The target, a CggR N-terminal DNA binding domain-containing protein from a Thermoplasmatota archaeon: MVKHSLTEELRSEMELLDRTVDILTAIKKDQPIGINTLSERLEIESHKVRYSLRLLEKESIIEPTAKGAMITDKHEKFEKELIEELREMENNLEKMITALSE

The starting design, an 88-residue minibinder: PSLLGLVAGMIAAFFYDKEYGIDELVEDAEEVKEKIPSASEEEKAEAAELLKAAHEKIIEEAEESGEELSELEDQMLWALERFLDEIQ

The site on the target is largely helical, with nearby strands and loops. It mixes nonpolar residues (Ile35, Leu53, Ile62, Pro64, Ala66, Ala69) with polar ones (Asn36, Ser46, Thr65) and charged ones (Glu40, Arg50, Arg54, Glu57, Lys58).

All structures and outcomes here are computed predictions, and none comes from a binding experiment. Each mutant is made by replacing binder residues in the current lead, the best design so far, which is initially the starting design.

## Mutant 1

Problem: What do Gln75→Arg and Glu81→Asp, both in the binder's helix 4, do?

Solution: Predicted binding is reduced, and neither is kept. One adds positive charge and the other shortens an acidic side chain. Neither this mutant nor the starting design has a reliable position on the target, so contacts cannot explain the difference.

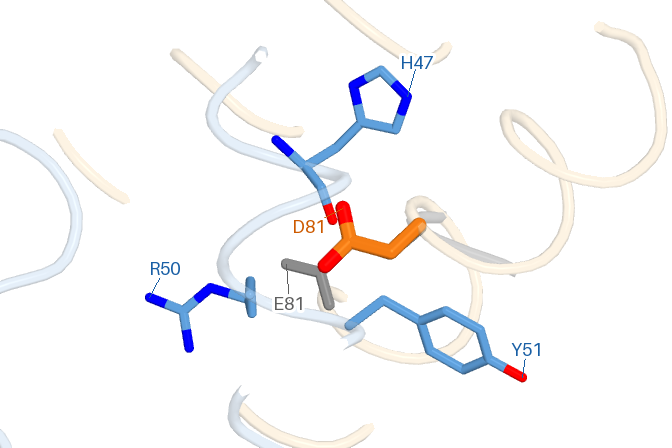
Glu81→Asp near target His47, Arg50 and Tyr51, with the old binder laid onto the new pose, the old side chain gray, the new one orange and target residues blue. In every panel, a dashed line is a polar contact in that particular model; the description keeps to bonds found in a majority of the models.

## Mutant 2

Problem: How does the binder fare with Ile22→Met in helix 2 and Leu69→Phe in a loop?

Solution: It is a poorer predicted binder, so the current lead stands. Both positions stay hydrophobic while changing shape, but the docking remains too uncertain to tell whether either shape matters.

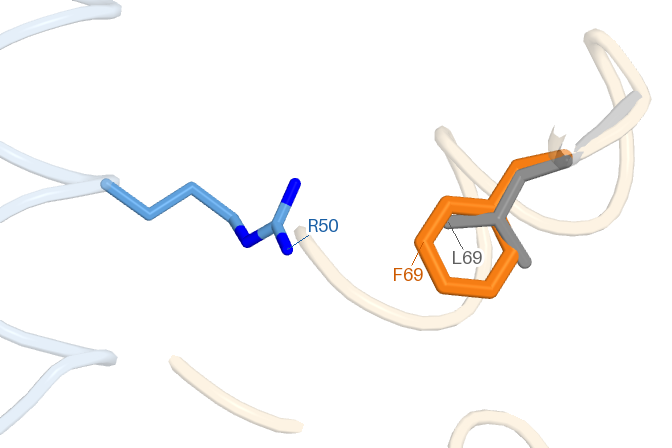
Leu69→Phe near target Arg50, with the old binder overlaid on the new pose.

## Mutant 3

Problem: What follows from the neighbouring loop replacements Leu69→Met and Ser70→Asn?

Solution: The pair is expected to reduce affinity and is dropped. Methionine is more flexible than leucine and asparagine larger than serine, but no dependable interface emerges in which to judge them.

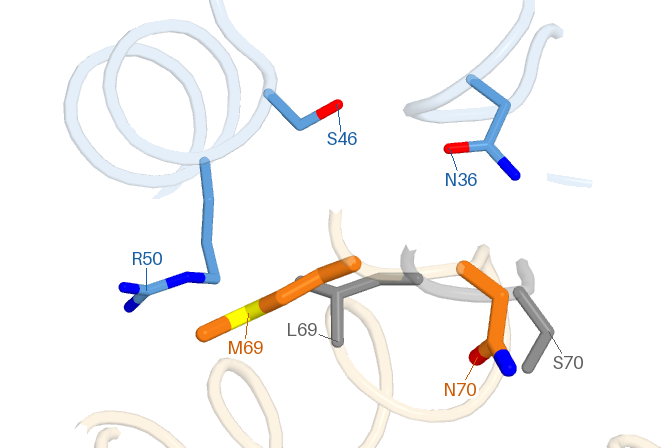
Leu69→Met and Ser70→Asn with target Asn36, Ser46 and Arg50.

## Mutant 4

Problem: What if Leu69→Phe comes with Glu71→Arg in helix 4?

Solution: Predicted binding falls, and both are discarded. The charge at binder position 71 is reversed, but with the placement unresolved and two residues changed, neither can be singled out.

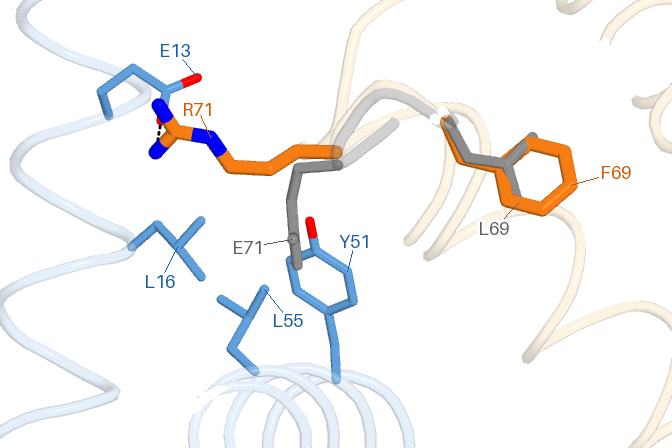
Glu71→Arg and Leu69→Phe with target Glu13, Leu16, Tyr51 and Leu55, the old binder laid onto the new pose.

## Mutant 5

Problem: What does Val26→Ile in helix 2 do alone?

Solution: It lowers predicted affinity, so Val26 stays. Isoleucine adds one carbon to a branched side chain. Why that matters is unclear without a trustworthy model of the complex.

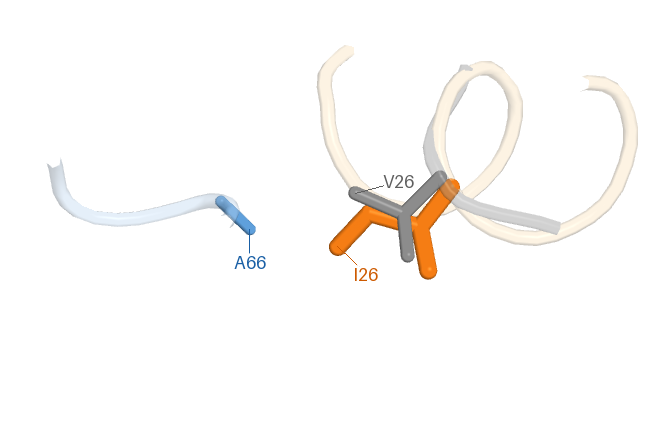
Val26→Ile near target Ala66, with the old binder superimposed on the new pose.

## Mutant 6

Problem: How do Glu71→Asp and Asp74→Pro in helix 4 affect the design?

Solution: They give a poorer predicted binder and are not kept. The binding mode is still undefined. Proline lacks the backbone NH used in helical hydrogen bonds, so it may disturb the helix, though its effect is not isolated.

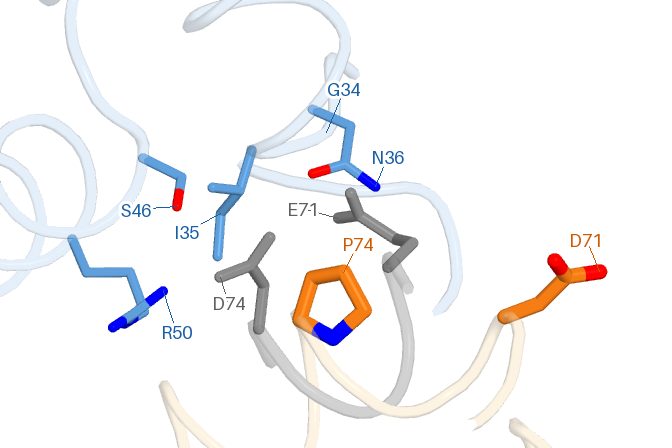
Asp74→Pro and Glu71→Asp with target Gly34, Ile35, Asn36, Ser46 and Arg50.

## Mutant 7

Problem: What comes of adding aromatic rings to helix 4 through Glu71→Tyr and Leu77→Phe?

Solution: Affinity is expected to drop, and the current lead is retained. Rings offer broad surfaces for packing, yet these do not settle the binder into a clear orientation.

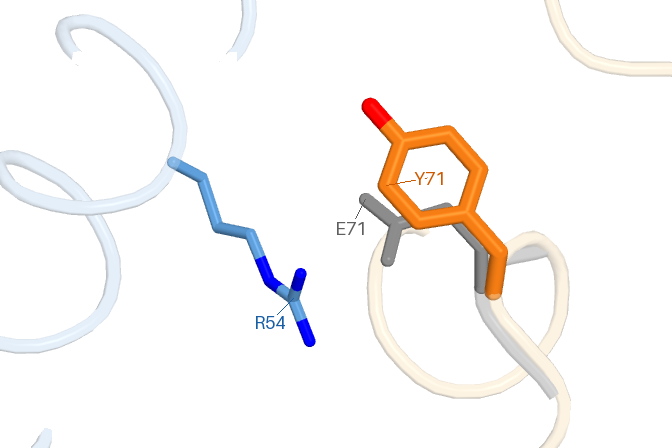
Glu71→Tyr near target Arg54, with the old binder laid onto the new pose.

## Mutant 8

Problem: What is the effect of Leu77→Val by itself?

Solution: Predicted binding is reduced, and Leu77 remains. Valine is shorter and less suited to helices than leucine. Either property could contribute, but there are no reliable contacts to consult.

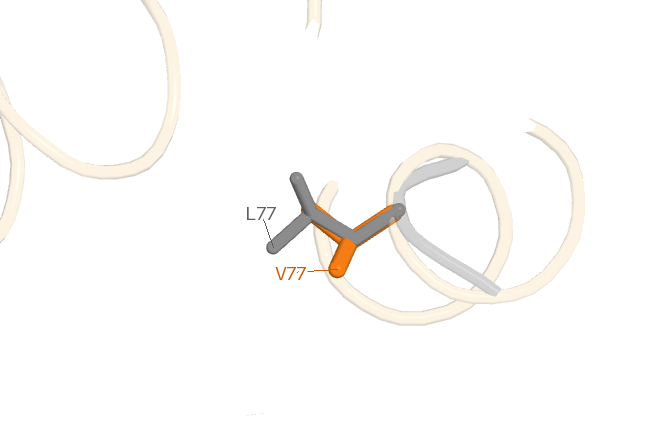
Leu77→Val, with the old binder overlaid on the new pose and no target residue close enough to draw.

## Mutant 9

Problem: How does Glu71→Asp behave without a second replacement?

Solution: It is expected to reduce affinity and is set aside. The charge is unchanged, which suggests that length or helix preference matters here, although the uncertain docking cannot confirm this.

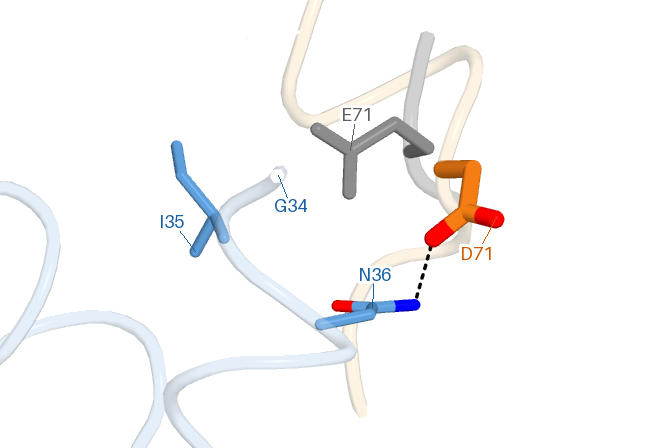
Glu71→Asp with target Gly34, Ile35 and Asn36.

## Mutant 10

Problem: What happens with Trp78→Leu in helix 4?

Solution: The mutant is a poorer predicted binder, so Trp78 is retained. Leucine gives up a large ring and a hydrogen bond donor, but neither design is placed firmly enough to identify a lost contact.

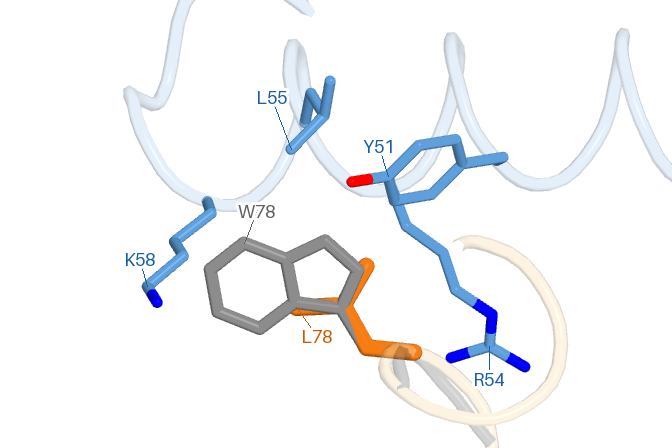
Trp78→Leu with target Tyr51, Arg54, Leu55 and Lys58, the old binder laid onto the new pose.

## Mutant 11

Problem: What results from removing two negative charges with Asp23→Ser in helix 2 and Glu81→Tyr?

Solution: Modelled binding weakens, and neither goes forward. Losing acids might lessen attraction to the site's basic residues, though this is only an inference while the interface is unresolved.

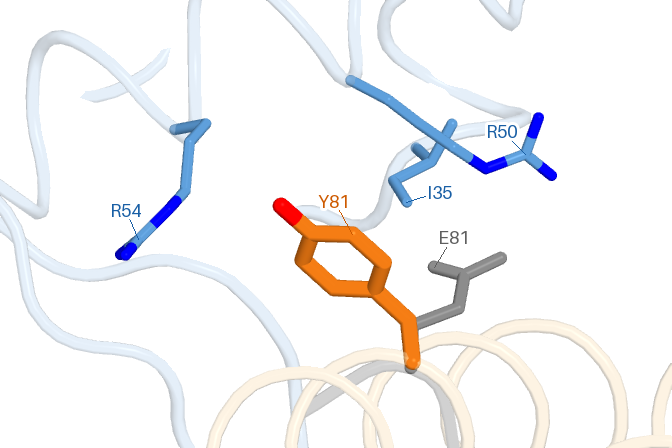
Glu81→Tyr with target Ile35, Arg50 and Arg54, the old binder superimposed on the new pose.

## Mutant 12

Problem: How does the design respond to Ser70→Ala with Asp74→Met?

Solution: Predicted binding is reduced, leaving the starting design as the current lead. Both replacements trade polar groups for nonpolar ones, and no convincing arrangement on the target appears.

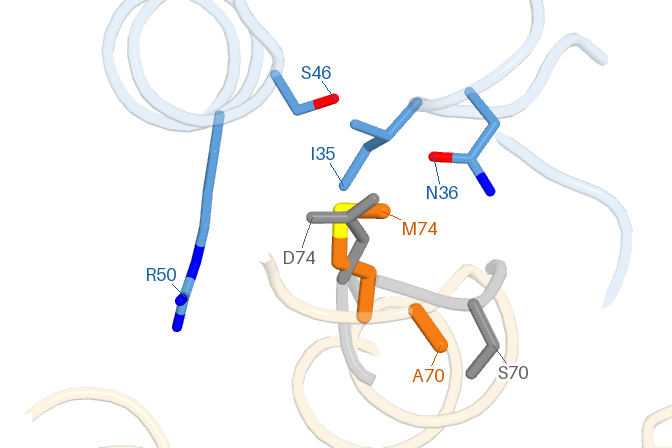
Asp74→Met and Ser70→Ala with target Ile35, Asn36, Ser46 and Arg50.

## Mutant 13

Problem: What do Asp23→Glu and Asp74→Gln do together?

Solution: They are expected to enhance affinity greatly, and this mutant becomes the current lead. The binder now has a well-defined position. Its Glu23 rests against target Ala66, while its Gln74 lies against target Ile35 and hydrogen bonds to Asn36, Ser46 and Arg50.

Glutamine reaches farther than aspartate, and its amide can both donate and accept hydrogen bonds, which plausibly suits this polar cluster. Because the replacements arrive together, neither can take sole credit.

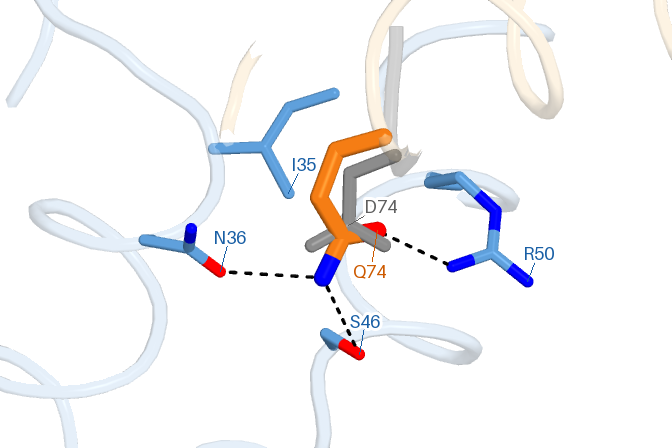
Asp74→Gln with target Ile35, Asn36, Ser46 and Arg50.

## Mutant 14

Problem: What does Ile87→Val, near the end of helix 4, do?

Solution: Predicted binding is essentially unchanged, and the current lead keeps Ile87. Neither side chain makes lasting contact with the target, which may be why trimming a carbon is tolerated.

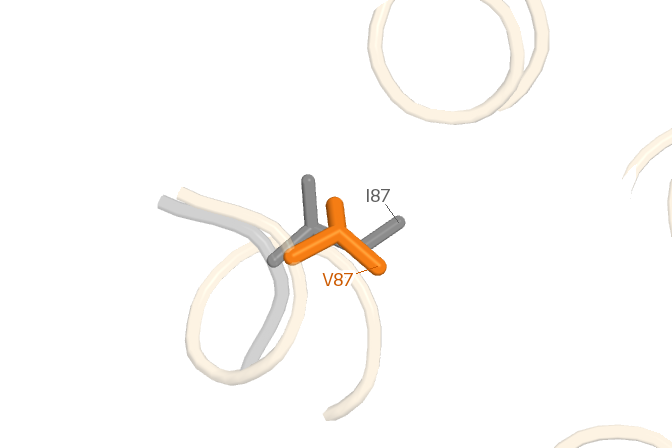
Ile87→Val, with no target residue near enough to draw.

## Mutant 15

Problem: How do Glu81→Asp and Arg82→Lys, adjacent in helix 4, fare?

Solution: They make a far poorer predicted binder and are rejected. In the current lead, Glu81 lies against target Arg50 and Arg54 and forms salt bridges with them, while binder Arg82 touches target Arg54 and Glu57. The mutant no longer docks reliably.

Both charges are preserved, so geometry probably matters: aspartate has less reach, and lysine lacks arginine's broad guanidinium group. The share of each replacement is unknown.

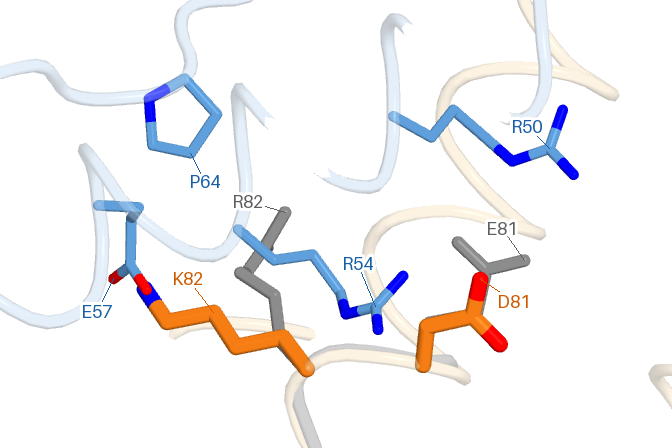
Glu81→Asp and Arg82→Lys with target Arg50, Arg54, Glu57 and Pro64, the mutant laid onto the earlier design's pose.

## Mutant 16

Problem: What follows from Ile22→Pro and Glu30→Arg in helix 2?

Solution: Predicted binding is improved, and both join the current lead. Binder Pro22 sits against target Ala66, as Ile22 does before the change, and position 30 has no persistent target contact either way. Elsewhere, a salt bridge between binder Lys33 and target Glu57 is lost.

These contacts do not explain the gain. Proline may stiffen the start of the helix, or Arg30 may alter the charge balance of this acidic binder.

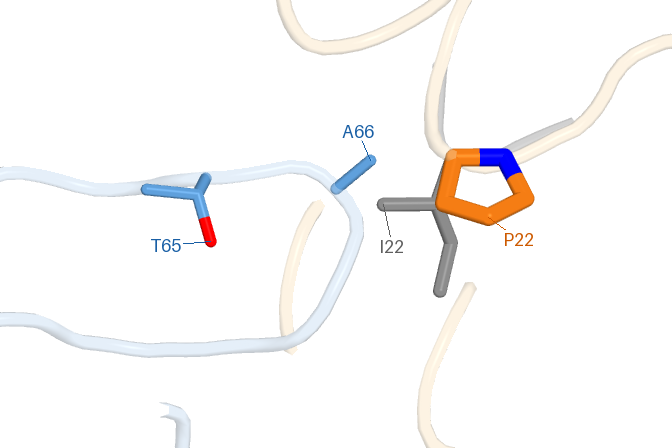
Ile22→Pro with target Thr65 and Ala66.

## Mutant 17

Problem: What is the effect of Tyr16→Gly in helix 1?

Solution: The mutant is a better predicted binder and becomes the current lead. Neither residue engages the target consistently, but the salt bridge from binder Lys33 to target Glu57 returns. The effect seems indirect, perhaps a shift in helix packing once the bulky ring is gone.

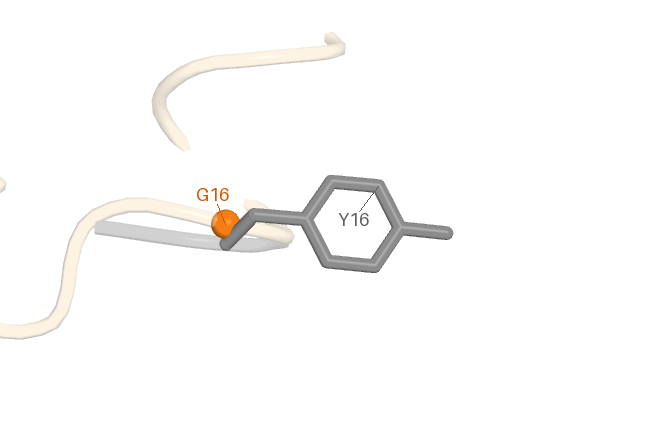
Tyr16→Gly, with no target residue close enough to show.

## Mutant 18

Problem: What does Gln74→Met do on its own?

Solution: It is expected to reduce affinity sharply, so Gln74 stays. Methionine still touches target Ile35, Asn36, Ser46 and Arg50, but glutamine's hydrogen bonds disappear. As the side chains are similar in size, the amide appears to be what this position needs. That also fits the lower predicted binding of the earlier mutants carrying Met74 or Pro74.

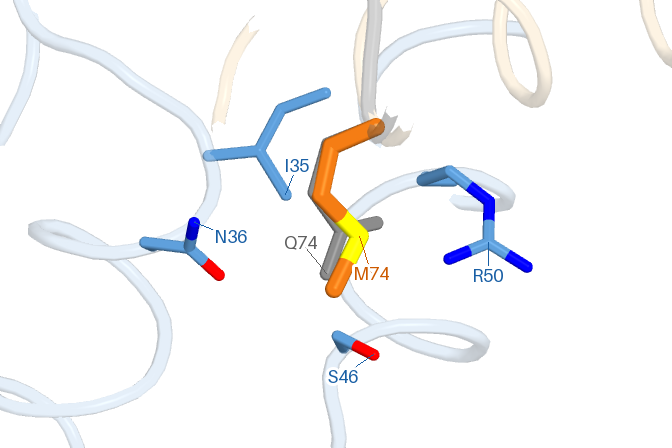
Gln74→Met with target Ile35, Asn36, Ser46 and Arg50.

## The resulting design

The best design overall is mutant 17, a far better predicted binder than the start, with a confidently modelled interface. It carries Tyr16→Gly, Ile22→Pro, Asp23→Glu, Glu30→Arg and Asp74→Gln.

Its sequence: PSLLGLVAGMIAAFFGDKEYGPEELVEDAREVKEKIPSASEEEKAEAAELLKAAHEKIIEEAEESGEELSELEQQMLWALERFLDEIQ

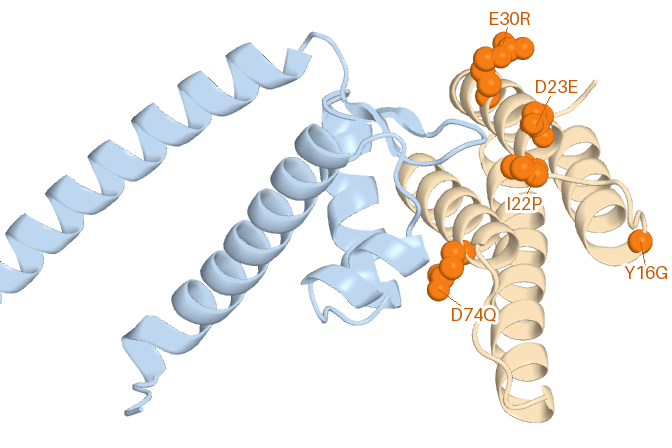
The whole final complex, with the target pale blue, the binder pale orange and side chains that differ from the start as orange spheres.

## What this target wants

The predictions favor an interface carried by the binder's helix 4. The clearest preference is for glutamine at position 74, hydrogen bonding to target Asn36, Ser46 and Arg50. A turn away, a large aromatic suits position 78: tryptophan covers target Ile35, Leu53, Ile62, Pro64 and Ala69 and hydrogen bonds to Glu57. Binder Leu77 adds packing against target Arg50.

They also favor complementary charges with enough reach. Binder Glu81 pairs with target Arg50 and Arg54, binder Asp85 with target Arg54, and binder Arg82 and Lys33 with target Glu57. Polar side chains meet the target's backbone too, with binder Glu71 hydrogen bonding at Ile35 and Asn36, and binder Gln75 at Thr65. From helix 2, Pro22, Glu23 and Val26 rest on the target's Thr65–Ala66 loop.

The predictions argue against a nonpolar residue at binder position 74, and against shortening Glu81 and Arg82 together even when their charges are kept. More tentatively, since the evidence comes from uncertainly docked designs, they disfavor shrinking Glu71, Leu77 or Trp78, or enlarging Val26.